Q: The target is a four helix bundle protein from Candidatus Kuenenbacteria: MDYQNNTRNPEDLYARIKKFVVEVIRLVEKLPHDTIGYRIGGQLVDSSGSIGANYAEAQSSRSKKEFGAICGIALKESKETLFWLEIIKDSNIVNENLDSLIDECQQLSKILAKIIINCYQNQK

The starting design is a 64-residue minibinder: DSELSDEDKELLKGGMELLKMAQKLEEEAEDDDEDEDDAEERREMAEFLKAIAYVIMDILKDSQ

A model of the two together, with the target as the first chain:
């Protein structure tokens, strides 16, 4: 039963994260096929994939404290992902407008932060 | 902060609350009667909460 309402529907967020990671993969496919592109692409795939992997792992948590801690890892990975997206944008190594992808990364970071706050705010 | 959206103000408020909780945990860890394993757990949680609060501040700066 997934009708327990909370501030955020976990299945919708997980699907949104996966969609974001797929979009990151599409960007990585467009990076130059050279040492710079492969190294940046590897970092970006690793960090963006880890957002999803950690959020998925969090769903098996046995407490809000454990859930918040694992989501904290996902949050840190989203900040690394943002860093690499901004590096790609500022270096002009692709002919792509990255503003929507950067914005989505920032929105995912805010969502994860709110989840983490909620995990600790209402602990009585 | 008057320039933030309502959503961002709520996020900032949440981040500030995490910092207050971290301060309380640090004070509790300094209790002479606190078991050292419990004190270390409180310090680790305080560091985690501060790290999250700092990430929130960065997110809000990037949104400016």
């Amino acid at each position: 039963m997934d009708y327990q309402n909370n501030t955020r529907n976990p299945e919708d967020l997980y699907a949104r994260i996966k969609k974001f990671v797929v979009e990151v993969i599409r960007l990585v496919e467009k990076l130059p096929h050279d040492t710079i592109g492969y190294r940046i692409g590897g970092q970006l795939v690793d960090s963006s994939g880890s957002i999803g992997a950690n959020y998925a792992e969090a769903q098996s948590s046995r407490s809000k404290k454990e859930f918040g801690a694992i989501c904290g890892i996902a949050l840190k990975e989203s900040k690394e992902t943002l860093f690499w997206l901004e590096i790609i944008k500022d270096s002009n190594i692709v002919n792509e407008n990255l503003d929507s992808l950067i914005d989505e990364c920032q929105q995912l970071s805010k969502i994860l932060a709110k989840i983490i706050i909620n995990c600790y705010q209402n602990q009585k | 902060d008057s320039e933030l959206s309502d959503e961002d103000k709520e996020l900032l408020k949440g981040g500030m609350e995490l910092l207050k909780m971290a301060q309380k945990l640090e004070e509790e860890a300094e209790d002479d009667d606190e078991d050292e394993d419990d004190a270390e757990e409180r310090r680790e949680m305080a560091e985690f909460l501060k790290a999250i609060a700092y990430v929130i501040m960065d997110i809000l700066k990037d949104s400016q």

Where do they meet?

A: Two binder helices lie against a helical face of the target, where L75, A113, I116, I117 and Y120 form a nonpolar patch bordered by K79, K110 and K114. Residues numbered above 64 are always the target's here, and the rest are the binder's. All structures and outcomes are computed, not measured, so real binding may differ.

Q: What do G14Y, M21Y, I52M and V55Q do in the first round?

A: Computed binding drops sharply, and the starting design remains the current lead. Binder I52 and V55 originally rest on target L75, M21 on Y120, and G14 grazes I117. The variant cannot be placed reliably, so crowding from tyrosine at 14 is only one possible cause.

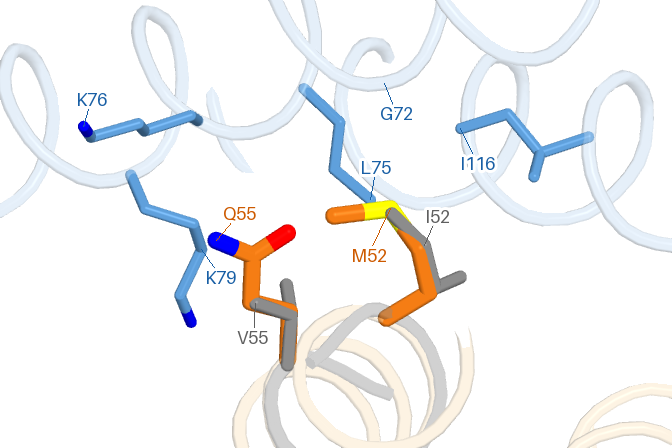
Binder I52M and V55Q near target L75, K79 and I116, with old side chains gray, new ones orange and target residues blue. Here and below, any dashes link polar atoms that lie close in one sampled model; the text counts only contacts that most of the models share.

Q: What about L18F and V55A?

A: The modelled interaction gets stronger, making this the current lead. Leucine 18 reaches only target I117, whereas phenylalanine spans I116, I117 and Y120. Alanine 55 keeps K79 but gives up L75. Elsewhere, binder D58 gains a salt bridge to K79 while E7 loses one to K114. The ring's broader nonpolar coverage plausibly helps, though neither substitution is tested alone.

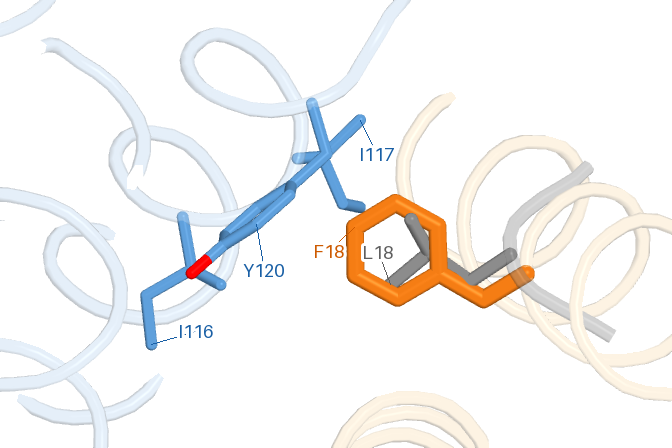
Binder L18F beside target I116, I117 and Y120.

Q: And F18W, F48M, Y54Q and I56L?

A: That is a far poorer predicted binder, with no dependable pose. In the current lead, F18 and F48 share target I116 and Y120, while I56 covers A113 and I117. Reshaping all three may spoil the fit even though they stay hydrophobic.

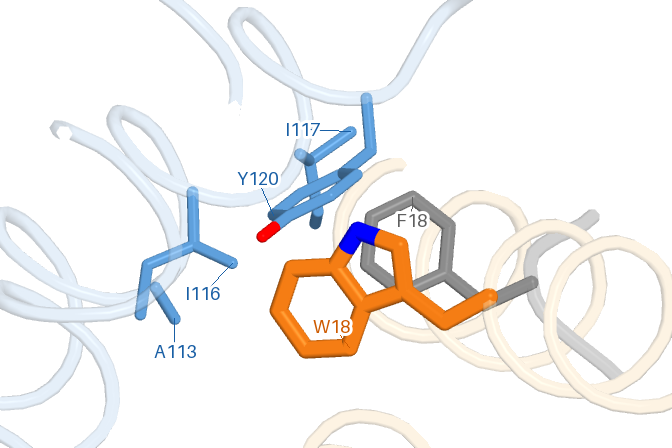
Binder F18W with target A113, I116, I117 and Y120.

Q: How do L11Y, I56R, D58E and I59Y fare?

A: Computed binding goes far down, and the binder's position becomes uncertain. Arginine puts a charge where I56 meets nonpolar target A113 and I117, and the tyrosines may be too bulky where L11 and I59 lie against K110.

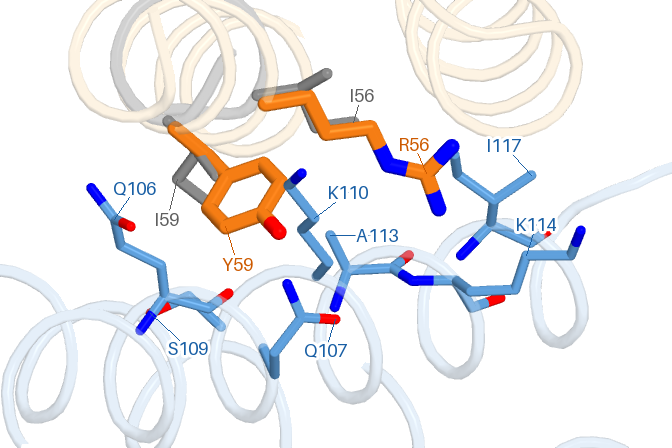
Binder I59Y and I56R, laid onto the earlier pose, near target S109, K110, A113 and I117.

Q: What happens with E10D, M45L, A55I and I59L?

A: Computed binding goes up, and all four carry forward in the current lead. Alanine 55 touches only target K79, but isoleucine adds L75 and K76, probably suiting the lysines' hydrocarbon stems. L59 keeps S109 and K110, L45 largely withdraws from Y120, and D10 has no lasting contact. Fuller packing at 55 is a reasonable explanation, but it is not isolated.

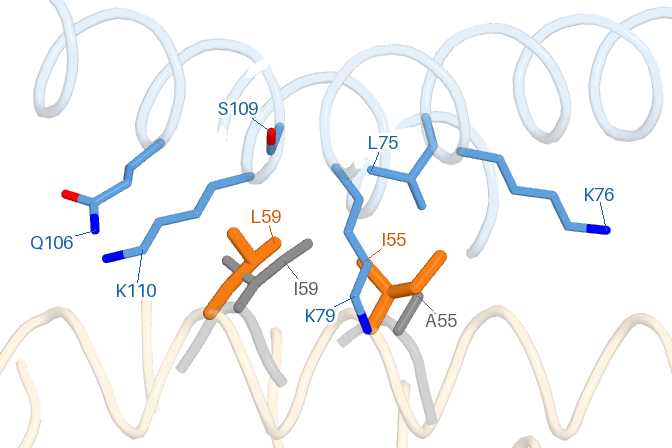
Binder I59L and A55I with target L75, K76, K79, S109 and K110.

Q: What of F18Y, F48D, I55F and D62M?

A: The modelled interaction gets much weaker. Binder F48 lies across target A69, G72, I116 and Y120, and aspartate holds none of them. Y18 adds a hydrogen bond to the I116 backbone, and F55 and M62 reach L82, but the D58 salt bridge disappears. Losing the ring at 48 may outweigh the new contacts.

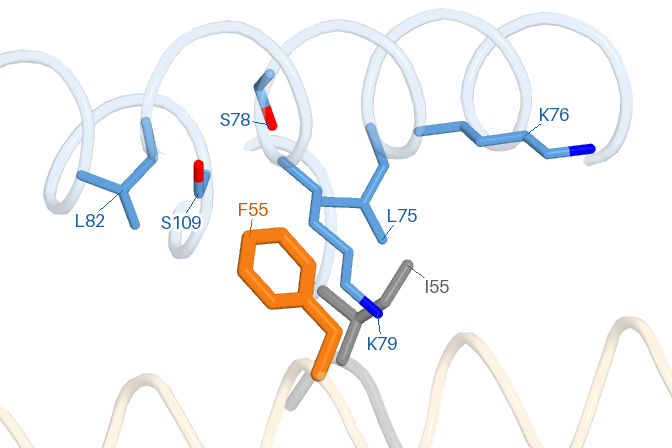
Binder I55F near target L75, K79, L82 and S109.

Q: And F18M, L49Q, I55Y and S63N?

A: This is a poorer predicted binder. M18 keeps the ring's partners, but Q49 only brushes target Y120, Y55 loses K76, and N63 lacks serine's hydrogen bond to K110. Several small losses may add up.

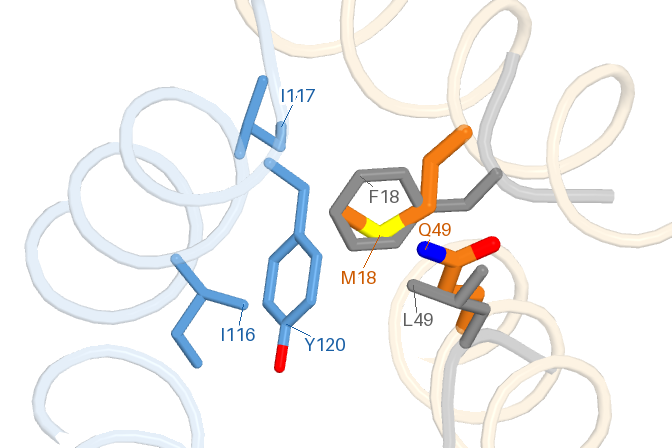
Binder F18M and L49Q beside target I116, I117 and Y120.

Q: What comes of L11D, F48L, I55V and S63A?

A: Computed binding falls steeply, leaving no trustworthy pose. Binder L11 normally nestles against target A113, K110 and K114. Aspartate might seem to suit those lysines, but it removes nonpolar surface, as do the smaller side chains at 48 and 55.

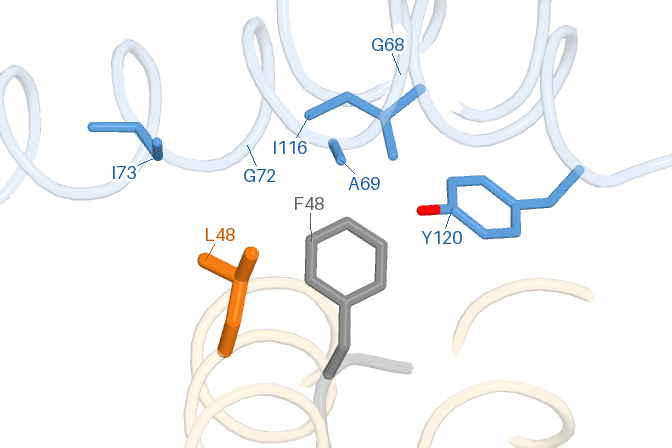
Binder F48L near target A69, G72, I116 and Y120.

Q: How about Q23K, L49F, A51G and D62A?

A: Computed binding is essentially unchanged, so the current lead stays. Phenylalanine 49 meets target Y120 as leucine does, position 23 remains off the interface, and G51 loses only a glancing contact with K76. A62 removes a negative charge near target E86, with no net gain in this combination.

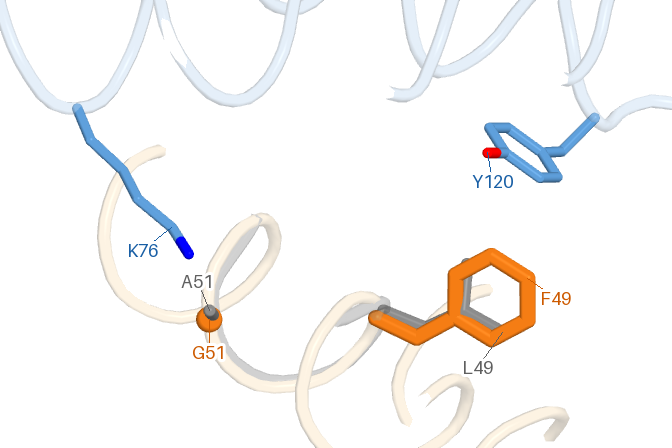
Binder L49F and A51G with target K76 and Y120.

Q: What do E7D, E17G, I56E and D62Q give?

A: A much poorer predicted binder, which cannot be confidently placed. Binder E7 and E17 have no steady target partners, but I56E would bury a charge against A113 and I117. Glycine at 17 could also loosen the first helix.

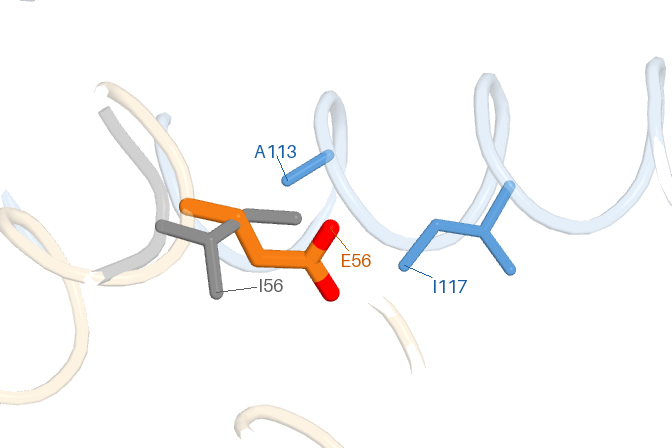
Binder I56E, laid onto the earlier pose, beside target A113 and I117.

Q: And F18Y with I52V?

A: The modelled interaction weakens greatly, and the contacts do not explain why. Y18 retains the ring's packing and adds a hydrogen bond to the target I116 backbone, while V52 still touches L75 and I116. A costly buried hydroxyl or a looser fit from valine is conceivable.

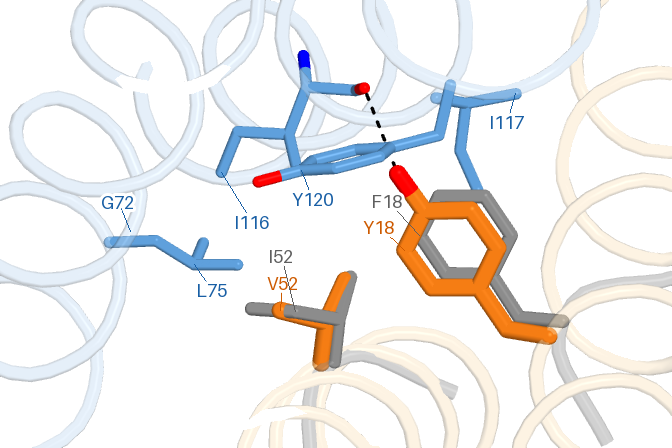
Binder F18Y and I52V near target L75, I116, I117 and Y120.

Q: What about E7R and F48Y?

A: Computed binding goes down heavily, with no reliable pose. Binder E7 makes no steady contact, whereas F48 sits close against small target residues A69 and G72, perhaps leaving no room for a hydroxyl. Arginine could also be repelled by nearby K114.

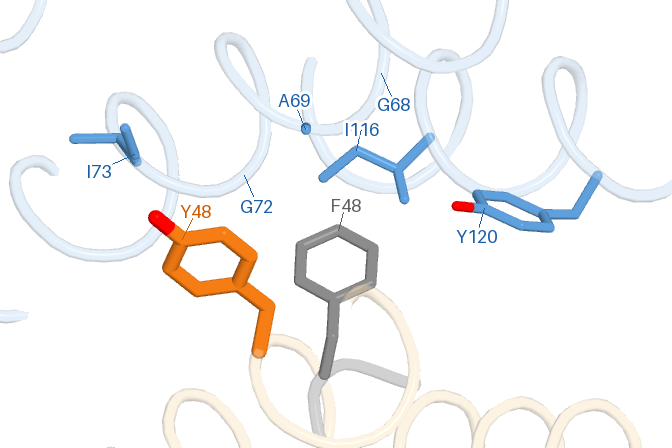
Binder F48Y beside target A69, G72, I116 and Y120.

Q: How does the round with L11F, I56V, L59F and D62E go?

A: It yields a far weaker modelled interaction, of uncertain geometry. Binder L11, I56 and L59 cover the target helix from S109 to I117. Adding two rigid rings while shortening 56 may upset that matching of shapes.

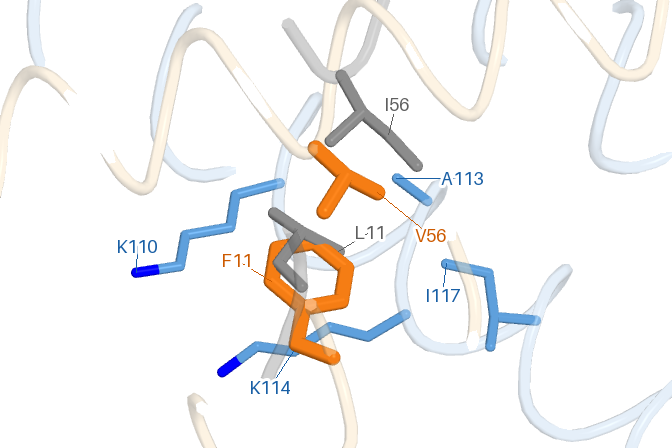
Binder L11F and I56V with target K110, A113, K114 and I117.

Q: And L11F, G15E, F18P and L60N?

A: This variant is a much poorer predicted binder, without a settled placement. Proline removes the ring that covers target I116, I117 and Y120, and tends to break helices. Glutamate at 15 may also press a charge toward I117, which glycine only skims.

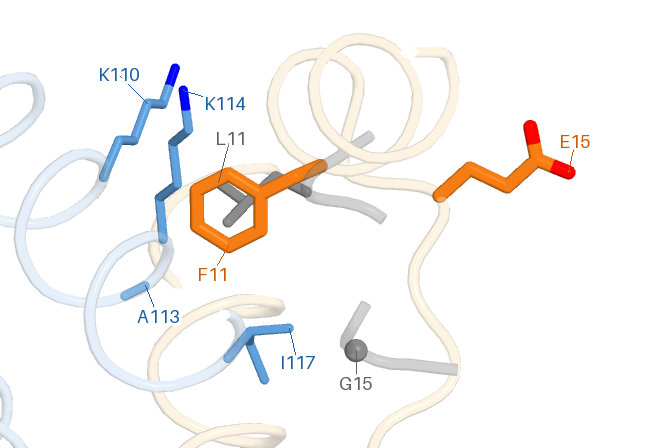
Binder L11F and G15E near target K110, A113, K114 and I117.

Q: What follows from D8N, L11I, F48W and A51K?

A: Computed binding is far lower. Binder N8 trades a salt bridge with target K110 for a hydrogen bond, I11 loses A113, and K51 finds no steady partner. W48 touches G68 instead of G72, and I52 loses I116, suggesting that the larger ring may disturb neighboring packing.

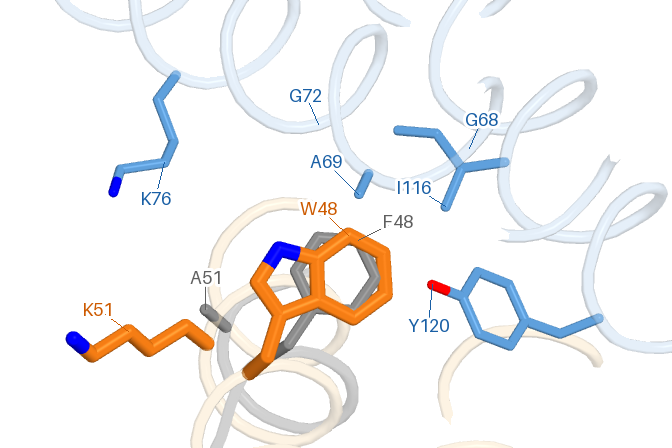
Binder F48W and A51K with target G68, G72, K76, I116 and Y120.

Q: What about F18K and I52G?

A: The modelled interaction gets far weaker, and no credible pose emerges. Binder F18 and I52 both cover target I116. Lysine brings charge to that patch and glycine leaves a gap, so either could be responsible.

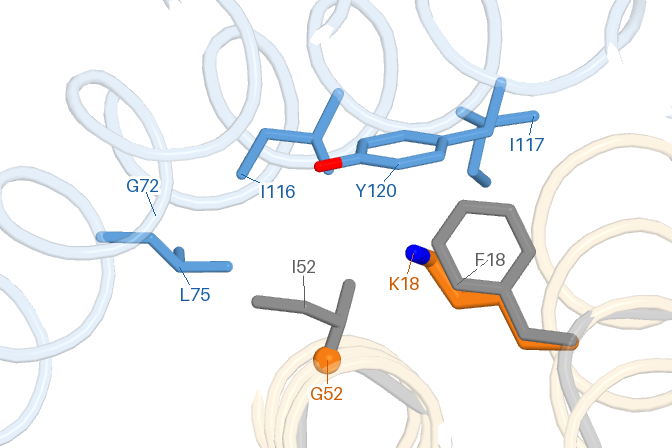
Binder F18K and I52G, laid onto the earlier pose, near target L75, I116, I117 and Y120.

Q: And E17P with L60A?

A: Computed binding drops a long way, although E17 has no steady contact and L60 merely grazes target K110. Elsewhere, binder L11 loses A113, and F48 loses I116 and Y120. Proline may distort the first helix, or alanine may weaken the binder's own core.

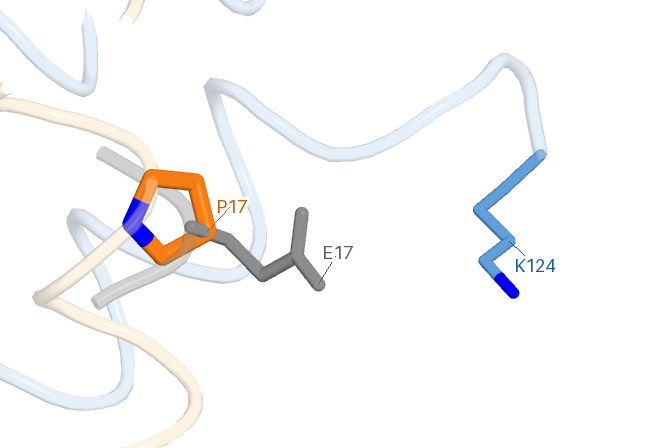
Binder E17P with target K124.

Q: Which design comes out best?

A: The best predicted binder is the one from round five, carrying E10D, L18F, M45L, V55I and I59L relative to the start: DSELSDEDKDLLKGGMEFLKMAQKLEEEAEDDDEDEDDAEERRELAEFLKAIAYIIMDLLKDSQ

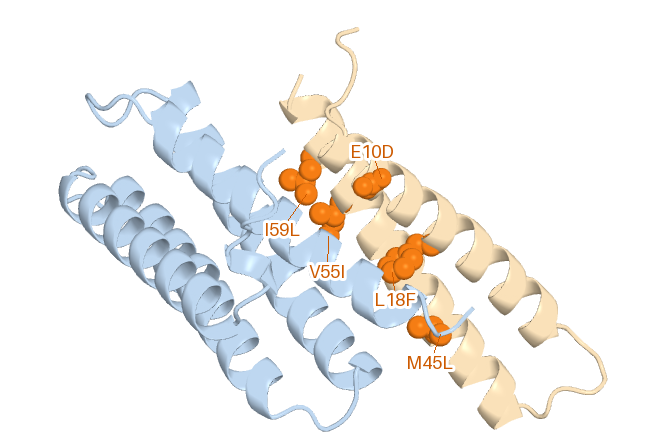
The whole final complex, with the target pale blue, the binder pale orange and side chains that differ from the start as orange spheres.

Q: So what does this target want from a binder?

A: The predictions favor a closely fitted hydrophobic face. Phenylalanines at binder 18 and 48 share target I116 and Y120. Aliphatic side chains cover the rest: I52 and I55 around L75, L11 and I56 around A113, and L59 against S109 and K110. At the rim, binder D8 and D58 pair with K110 and K79, and S63 hydrogen-bonds to K110. Position 49 appears to accept leucine or phenylalanine.

The predictions disfavor variants with charges at 11, 18, 48 or 56, tyrosine or tryptophan at 18 or 48, smaller side chains at 52, or proline in the first helix. Because substitutions always come in groups, each of these preferences is an inference.